Designing an antibody fragment against EspC

The target is the excreted virulence factor EspC, with this sequence: MLEEKLDTLSQMMAQHMARPFPPGFRGLNIEDEDMVMLDADAYGWATRVLKGPLSAQYRSGLAQLTLACERVLPAIDDQYAAQYYEHVHDMVVLAAEIESLREK

The starting antibody Fv has heavy (HC) and light (LC) variable domains, each numbered sequentially: VH: EVQLVQSGAEVKKPGESLRISCKGSGYTSTNYYISWVRQMPGKGLEWMGRIYLGDSDTNYSPSFQGHVTLSADKSISTAYLQWSSLKASDTAIYYCARGEVGAIERLRSWGQGTLVTVSS VL: DIQMTQSPSSLSASVGDRVTITCRASQSFPDQLNWYQQKPGKAPKLLIYATSILLSGVPSRFSGRLSGTDFTLTISSLQPEDFATYYCQQDFDDVITFGQGTKVEIK

Structure prediction before any mutation:
Amino acid sequence: MLEEKLDTLSQMMAQHMARPFPPGFRGLNIEDEDMVMLDADAYGWATRVLKGPLSAQYRSGLAQLTLACERVLPAIDDQYAAQYYEHVHDMVVLAAEIESLREK
Amino acid sequence: EVQLVQSGAEVKKPGESLRISCKGSGYTSTNYYISWVRQMPGKGLEWMGRIYLGDSDTNYSPSFQGHVTLSADKSISTAYLQWSSLKASDTAIYYCARGEVGAIERLRSWGQGTLVTVSS
Amino acid sequence: DIQMTQSPSSLSASVGDRVTITCRASQSFPDQLNWYQQKPGKAPKLLIYATSILLSGVPSRFSGRLSGTDFTLTISSLQPEDFATYYCQQDFDDVITFGQGTKVEIK
């Protein structure tokens, strides 16, 4: 179950890396989130989760990222960007599920 | 406005102890790491380590582990860098820097630097 | 230990020149490198994060990219205020490493 989730996260990371970053989103803020940093931080957290358990402070950071994704998604008007950040959100949610299992 | 204000310049002799400080304002300090960066005269930047002000969790550079101590007083939003016994080779400018809340450390806000001179 | 090999150590160029600084990481991670500018007597200043993303307020003449294993910082048209030392920086496994720096001198 944990290993299956890790494999899924790895596949989602590869899919994410294959998608071009949305045009016009460099430097854009939505709901007070820097959209390019939201993307970069999602990648950074997912990479760390694939390598091993996060510390408690990093788990808190991952939880904050999850909430940030939830705030920005309804405000994204561009169809491609919405799909892009939906994938980002799904990656972050799965990463958080993996970390929840590791806390047990 | 995020500000990091460091303690003033120090002139010390080898063997003496020293603690320098970095006080943050304009943000919730307990949610951030503070990094310390050494710059020896005429040389580049060297990351020494960081401390999370919320619980004093620390990460040291392998090069500095055992040579310095990082600590914090979260009630006054202050991080500290400390030596128990200074060497002449500790002569440098020491910067504190605040990271961001996120997975990839980037040092966006920097203190003004503290010059430490260690000489006989 | 992770090393950042930055080249050149120094360079001299004229105003308007295209300048390229290269940083090679001992381990390659896509899009995970930062660039800083430091002027004499001043603290470093973050210019670029995650390889290619400019901080707000950084002039568009600055750019970053990854090609193979080489991260590059490019100044498309060097200005007098770009006289500074530039450092790359990597965050790998909770250890932060800087390159040795590249001093850019304006002729």

All structures and binding effects here are computed predictions, and none is an experimental measurement.

Round 1. HC Gly102, in CDR-H3, only grazes the target's Asp41 and Trp45. What does mutating glycine 102 to histidine do to affinity?

Prediction: It lowers it. The variant cannot be placed reliably on the target, perhaps because a ring is too bulky for this spot. The starting design remains the parent, the best design so far.

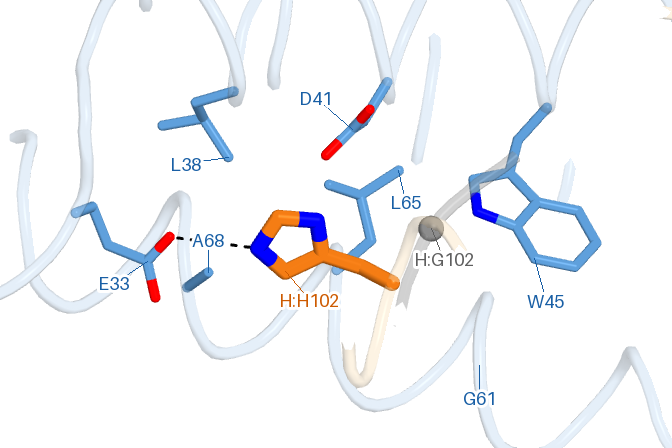
HC glycine 102 to histidine near target Asp41 and Trp45, with the old side chain gray, the new one orange and target residues blue. Only one of the repeated predictions is pictured each time, with dashes for its possible hydrogen bonds; the description keeps to bonds found in a majority of the models.

Round 2. HC Arg106, in CDR-H3, rests against target Met37, and LC Ser52, in CDR-L2, brushes target Arg26. Is the binder improved by HC arginine 106 to leucine together with LC serine 52 to phenylalanine?

Prediction: It appears not; binding worsens. No dependable bound structure emerges. Both mutations replace polar side chains with hydrophobic ones, but their effects cannot be separated. The parent stays.

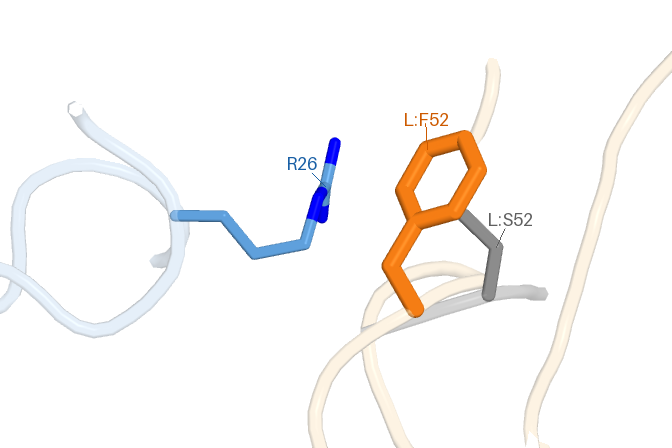
LC serine 52 to phenylalanine beside target Arg26.

Round 3. HC Ile104, in CDR-H3, lies against target Ala40 and Gly44, while LC Pro30, in CDR-L1, contacts target Met17. Does pairing HC isoleucine 104 to proline with LC proline 30 to leucine help or hurt?

Prediction: It hurts, and the binding arrangement becomes uncertain. Proline restricts the backbone, so adding one and removing another could reshape either loop. Neither mutation is kept.

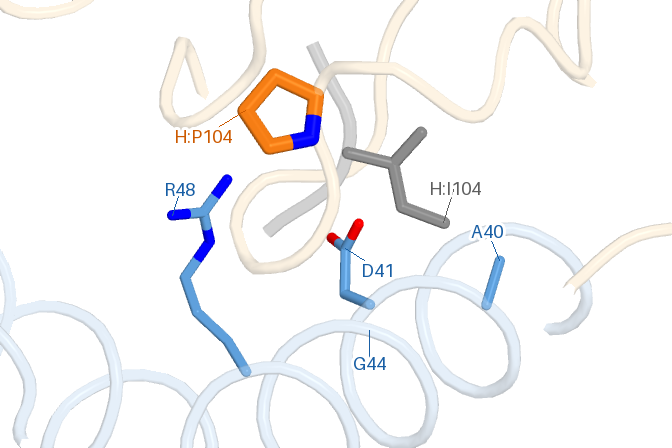
HC isoleucine 104 to proline near target Ala40, Asp41 and Gly44.

Round 4. HC Ala103, in CDR-H3, makes backbone hydrogen bonds to target Asp41 and Arg48 and nestles against Asp41, Gly44 and Trp45. Does alanine 103 to glycine sacrifice binding strength?

Prediction: Yes, strength is sacrificed, and the variant has no clear placement. Glycine can make the same backbone bonds, so the likely costs are the missing methyl group and a floppier loop. Alanine stays.

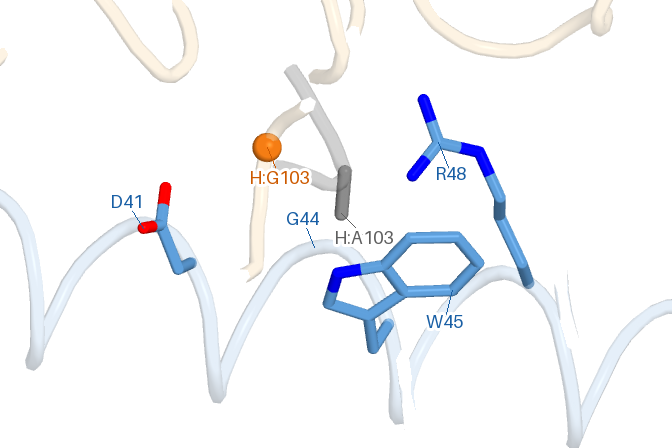
HC alanine 103 to glycine among target Asp41, Gly44, Trp45 and Arg48.

Round 5. HC Gly102 still makes only glancing contact with target Asp41 and Trp45. What is the binding outcome of glycine 102 to serine?

Prediction: A large improvement, giving a new parent. HC Ser102 hydrogen-bonds to target Asp41. Elsewhere, HC Val101 gains contact with target Trp45 and Tyr58, and LC Tyr49 with target Asp34. A hydroxyl seems small enough to reach the carboxylate without the crowding histidine may have caused.

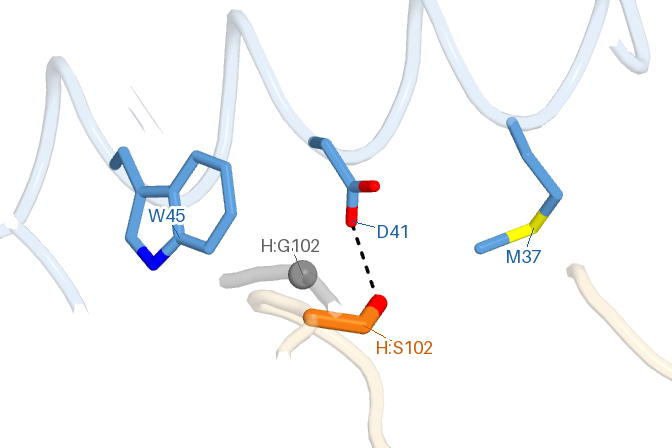
HC glycine 102 to serine with target Met37, Asp41 and Trp45.

Round 6. HC Arg50, in CDR-H2, hydrogen-bonds to target Tyr58. What does arginine 50 to asparagine do to affinity?

Prediction: It lowers it sharply, leaving no trustworthy model of the complex. Asparagine can form hydrogen bonds, but it is uncharged and probably too short to reach the tyrosine. Arginine stays.

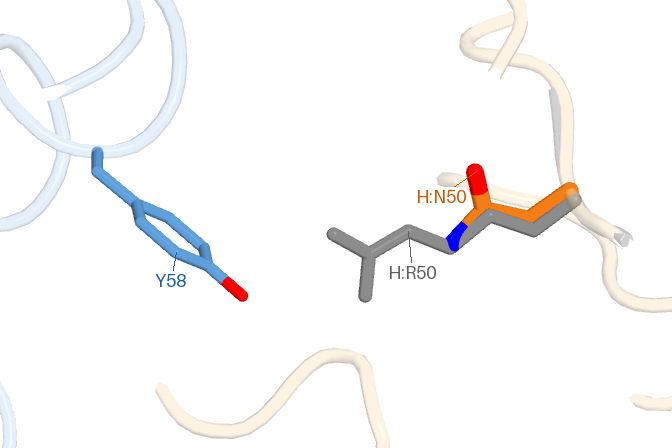
HC arginine 50 to asparagine near target Tyr58, with the variant overlaid on the parent's pose.

Round 7. In the current parent, HC Ile104 only skims target Met37, Ala40 and Asp41. Is the binder improved by isoleucine 104 to phenylalanine?

Prediction: It appears so, and this becomes the parent. HC Phe104 settles against target Ala40 and Gly44, whose minimal side chains plausibly leave a flat patch of helix for a ring to cover. HC Val101 also gains contact with target Gln57. The gain comes although HC Ala103 stops packing against target Asp41 and LC Pro30 leaves target Met17.

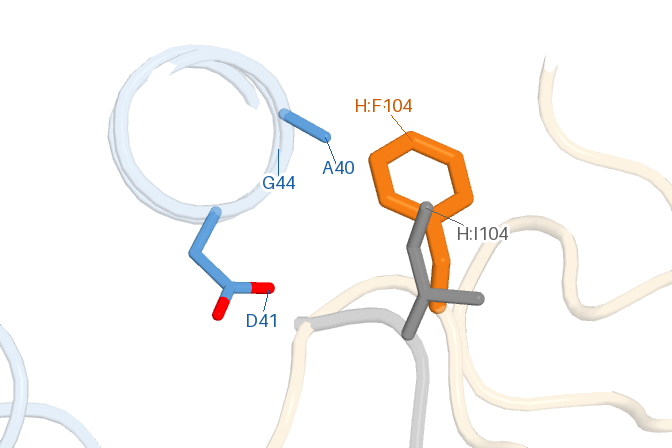
HC isoleucine 104 to phenylalanine with target Ala40, Asp41 and Gly44.

Round 8. LC Asp31, in CDR-L1, lies against target Arg26 and forms a salt bridge with it. Does aspartate 31 to arginine help or hurt?

Prediction: It hurts badly, and no reliable bound structure is found. Reversing the charge removes the salt bridge and probably sets two positive groups against each other. Aspartate stays.

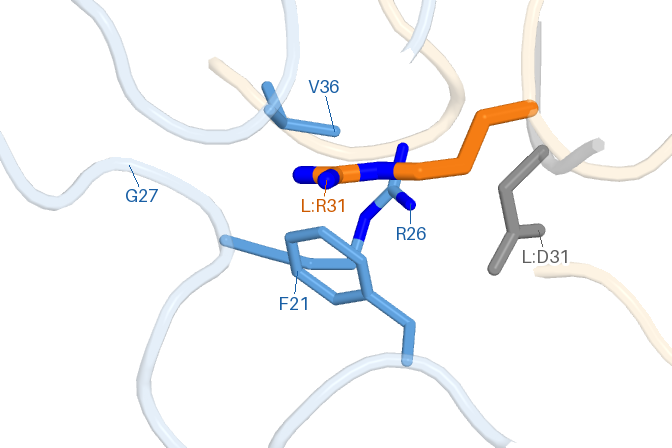
LC aspartate 31 to arginine near target Arg26, with the variant overlaid on the parent's pose.

Round 9. HC Ser102 hydrogen-bonds to target Asp41. Does serine 102 to glutamate sacrifice binding strength?

Prediction: Yes, a great deal, and the variant's position on the target is unresolved. Glutamate likely brings both excess bulk and a repelling negative charge next to Asp41. Serine stays.

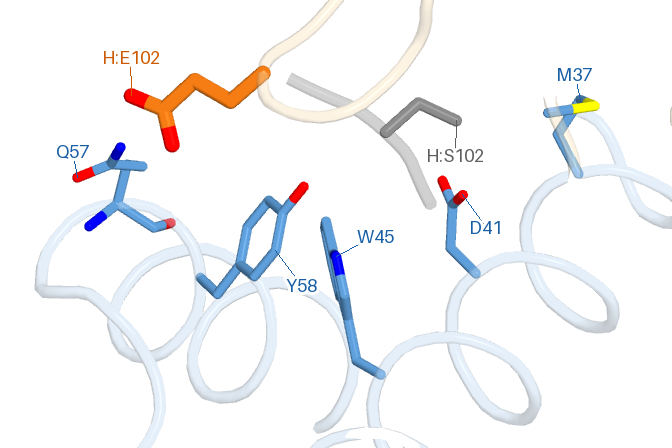
HC serine 102 to glutamate near target Asp41 and Trp45, with the variant overlaid on the parent's pose.

Round 10. HC Val101, in CDR-H3, contacts target Trp45, Gln57 and Tyr58, while LC Pro30 just brushes target Tyr43. What is the binding outcome of HC valine 101 to isoleucine plus LC proline 30 to phenylalanine?

Prediction: An improvement, and both mutations pass to the new parent. HC Ile101 packs only against target Trp45, and LC Phe30 has no consistent target contact. HC Tyr33 gains contact with target Gln57, and LC Gln32 with target Met37. These contacts do not clearly explain the gain, and neither mutation can be credited alone.

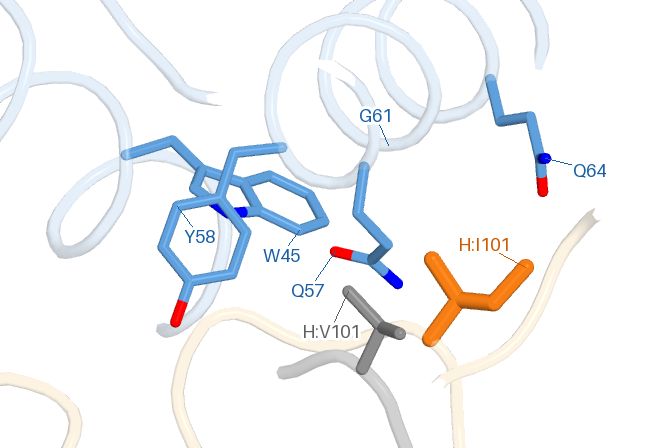
HC valine 101 to isoleucine with target Trp45, Gln57 and Tyr58.

Round 11. HC Tyr52, in CDR-H2, rests on target Ala56 and Gln57, and HC Ser102 bonds to target Asp41. What do tyrosine 52 to glutamine and serine 102 to aspartate together do to affinity?

Prediction: They lower it greatly, with no convincing binding arrangement. An acid beside Asp41 is suspect, given the glutamate result, but losing the aromatic ring may also matter. The parent stays.

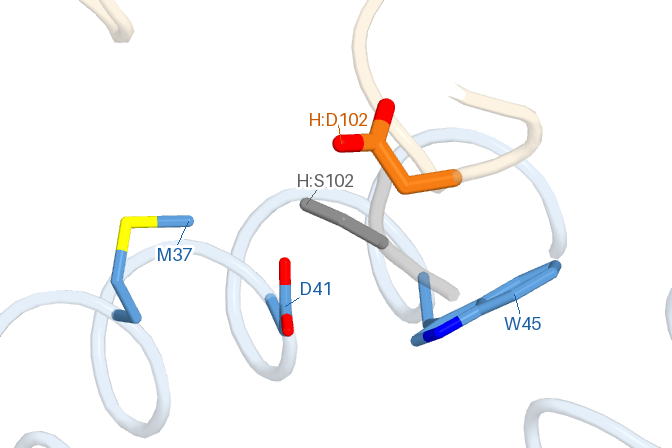
HC serine 102 to aspartate near target Met37, Asp41 and Trp45.

Round 12. LC Asp94, in CDR-L3, forms a salt bridge with target Arg48 and both hydrogen-bonds to and leans on target Tyr58. Is the binder improved by aspartate 94 to glutamate?

Prediction: It appears not; binding is about the same. LC Glu94 still lies against Tyr58 but loses the salt bridge and hydrogen bond. The contacts do not explain why this costs so little. The parent keeps aspartate.

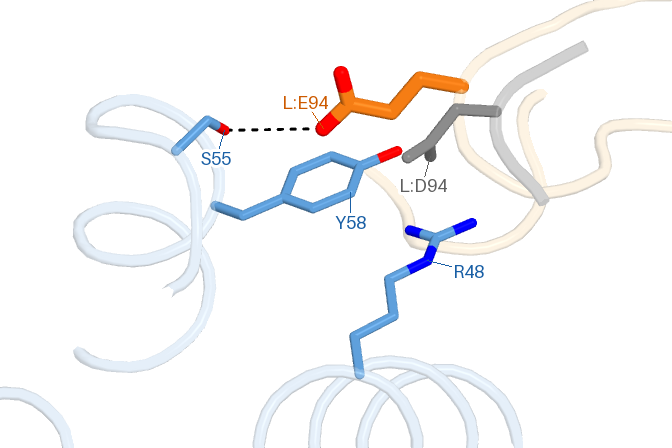
LC aspartate 94 to glutamate with target Arg48, Ser55 and Tyr58.

Round 13. LC Ile53, in CDR-L2, fits against target Arg26, Gly27 and Val36. Does isoleucine 53 to phenylalanine help or hurt?

Prediction: It hurts severely, and the variant cannot be positioned with confidence. Both residues are hydrophobic, so shape is the likely problem: a broad ring may not fit where the branched chain does. Isoleucine stays.

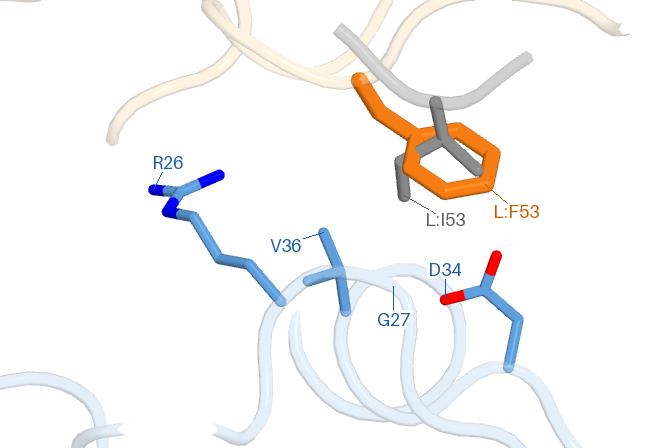
LC isoleucine 53 to phenylalanine near target Arg26, Gly27 and Val36.

Round 14. LC Phe29, in CDR-L1, sits against target Tyr43. Does phenylalanine 29 to leucine sacrifice binding strength?

Prediction: Yes, heavily, and no well-defined complex results. Leucine may be unable to replace the contact between two aromatic rings, or to support the loop in the same shape. Phenylalanine stays.

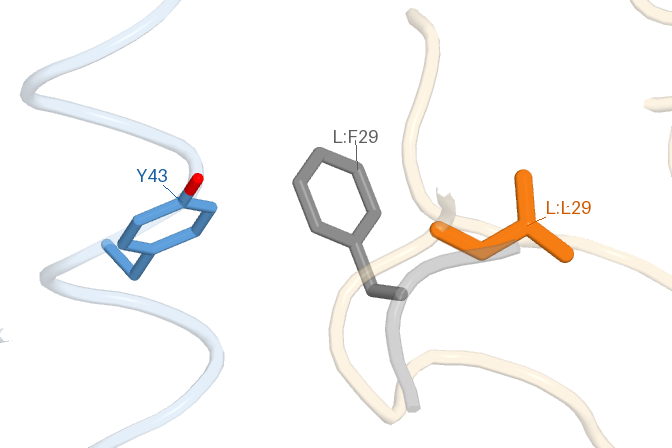
LC phenylalanine 29 to leucine beside target Tyr43.

Round 15. LC Ala50, in CDR-L2, makes a backbone hydrogen bond to target Arg26. What is the binding outcome of alanine 50 to serine?

Prediction: No meaningful shift. LC Ser50 keeps the bond, presumably because another small side chain leaves the backbone undisturbed. The parent keeps alanine.

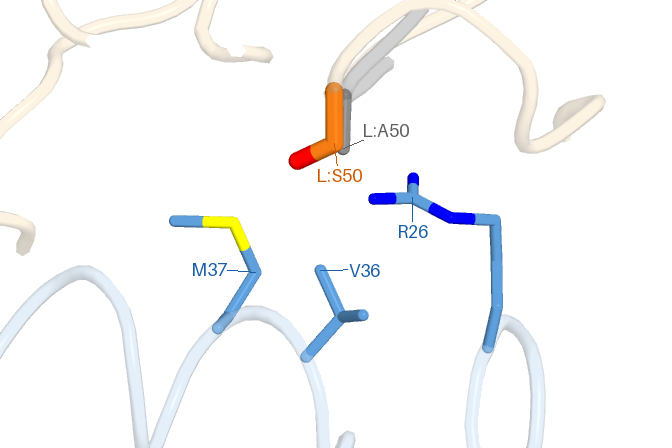
LC alanine 50 to serine with target Arg26, Val36 and Met37.

Round 16. LC Asp93, in CDR-L3, forms a salt bridge with target Lys51. What does aspartate 93 to glutamate do to affinity?

Prediction: Nothing meaningful; affinity holds steady. LC Glu93 preserves the bridge, although LC Asp31 no longer packs against target Arg26. The flexible lysine can probably meet an acid of either length. The parent is unchanged.

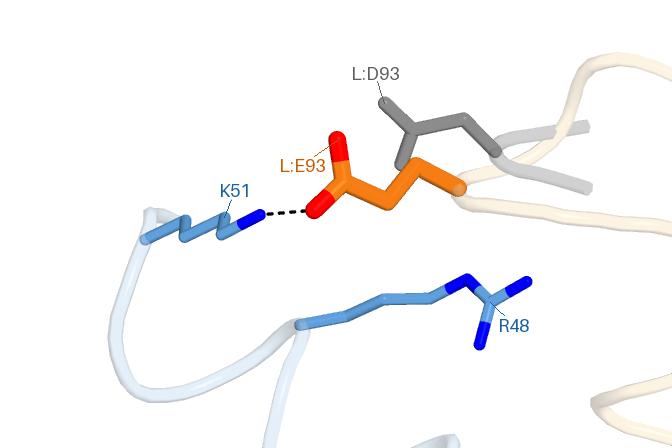
LC aspartate 93 to glutamate with target Arg48 and Lys51.

The best design overall is the parent from round 10, which is predicted to bind far better than the start and has a confidently modelled interface. It carries HC valine 101 to isoleucine, HC glycine 102 to serine, HC isoleucine 104 to phenylalanine and LC proline 30 to phenylalanine.

Its sequence is: VH: EVQLVQSGAEVKKPGESLRISCKGSGYTSTNYYISWVRQMPGKGLEWMGRIYLGDSDTNYSPSFQGHVTLSADKSISTAYLQWSSLKASDTAIYYCARGEISAFERLRSWGQGTLVTVSS VL: DIQMTQSPSSLSASVGDRVTITCRASQSFFDQLNWYQQKPGKAPKLLIYATSILLSGVPSRFSGRLSGTDFTLTISSLQPEDFATYYCQQDFDDVITFGQGTKVEIK

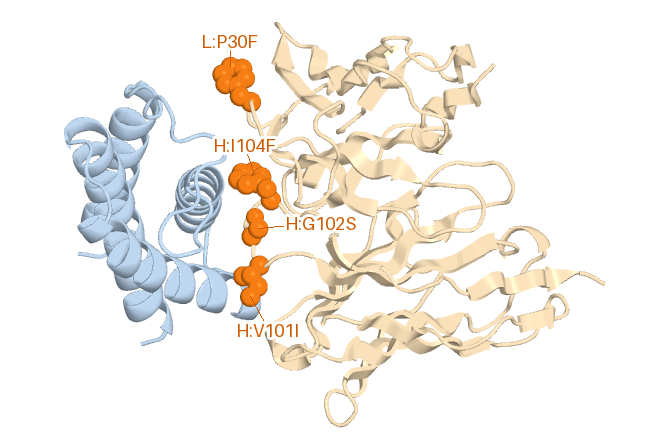
The whole final complex, with the target pale blue, the binder pale orange and side chains that differ from the start as orange spheres.

Against EspC, the predictions favor a CDR-H3 fitted closely to the helical surface from target Ala40 to Arg48. That means a small, neutral hydrogen-bond donor at HC 102 for target Asp41, alanine at HC 103 with its backbone bonded to Asp41 and Arg48, and an aromatic ring at HC 104 over Ala40 and Gly44. A branched hydrophobic residue at HC 101 meets target Trp45, though isoleucine was tested only alongside LC Phe30.

Around this core, they favor long HC Arg50 for target Tyr58, aromatic LC Phe29 for target Tyr43, branched LC Ile53 near target Val36, and acidic LC Asp31 for target Arg26. HC Tyr52 and Arg106 also contact the target but were mutated only in pairs. Either acid serves at LC 93 and 94, and alanine or serine at LC 50.

The predictions argue against bulk or negative charge at HC 102, glycine at HC 103, a short side chain at HC 50, positive charge at LC 31, and exchanging aromatic and aliphatic shapes at LC 29 or 53.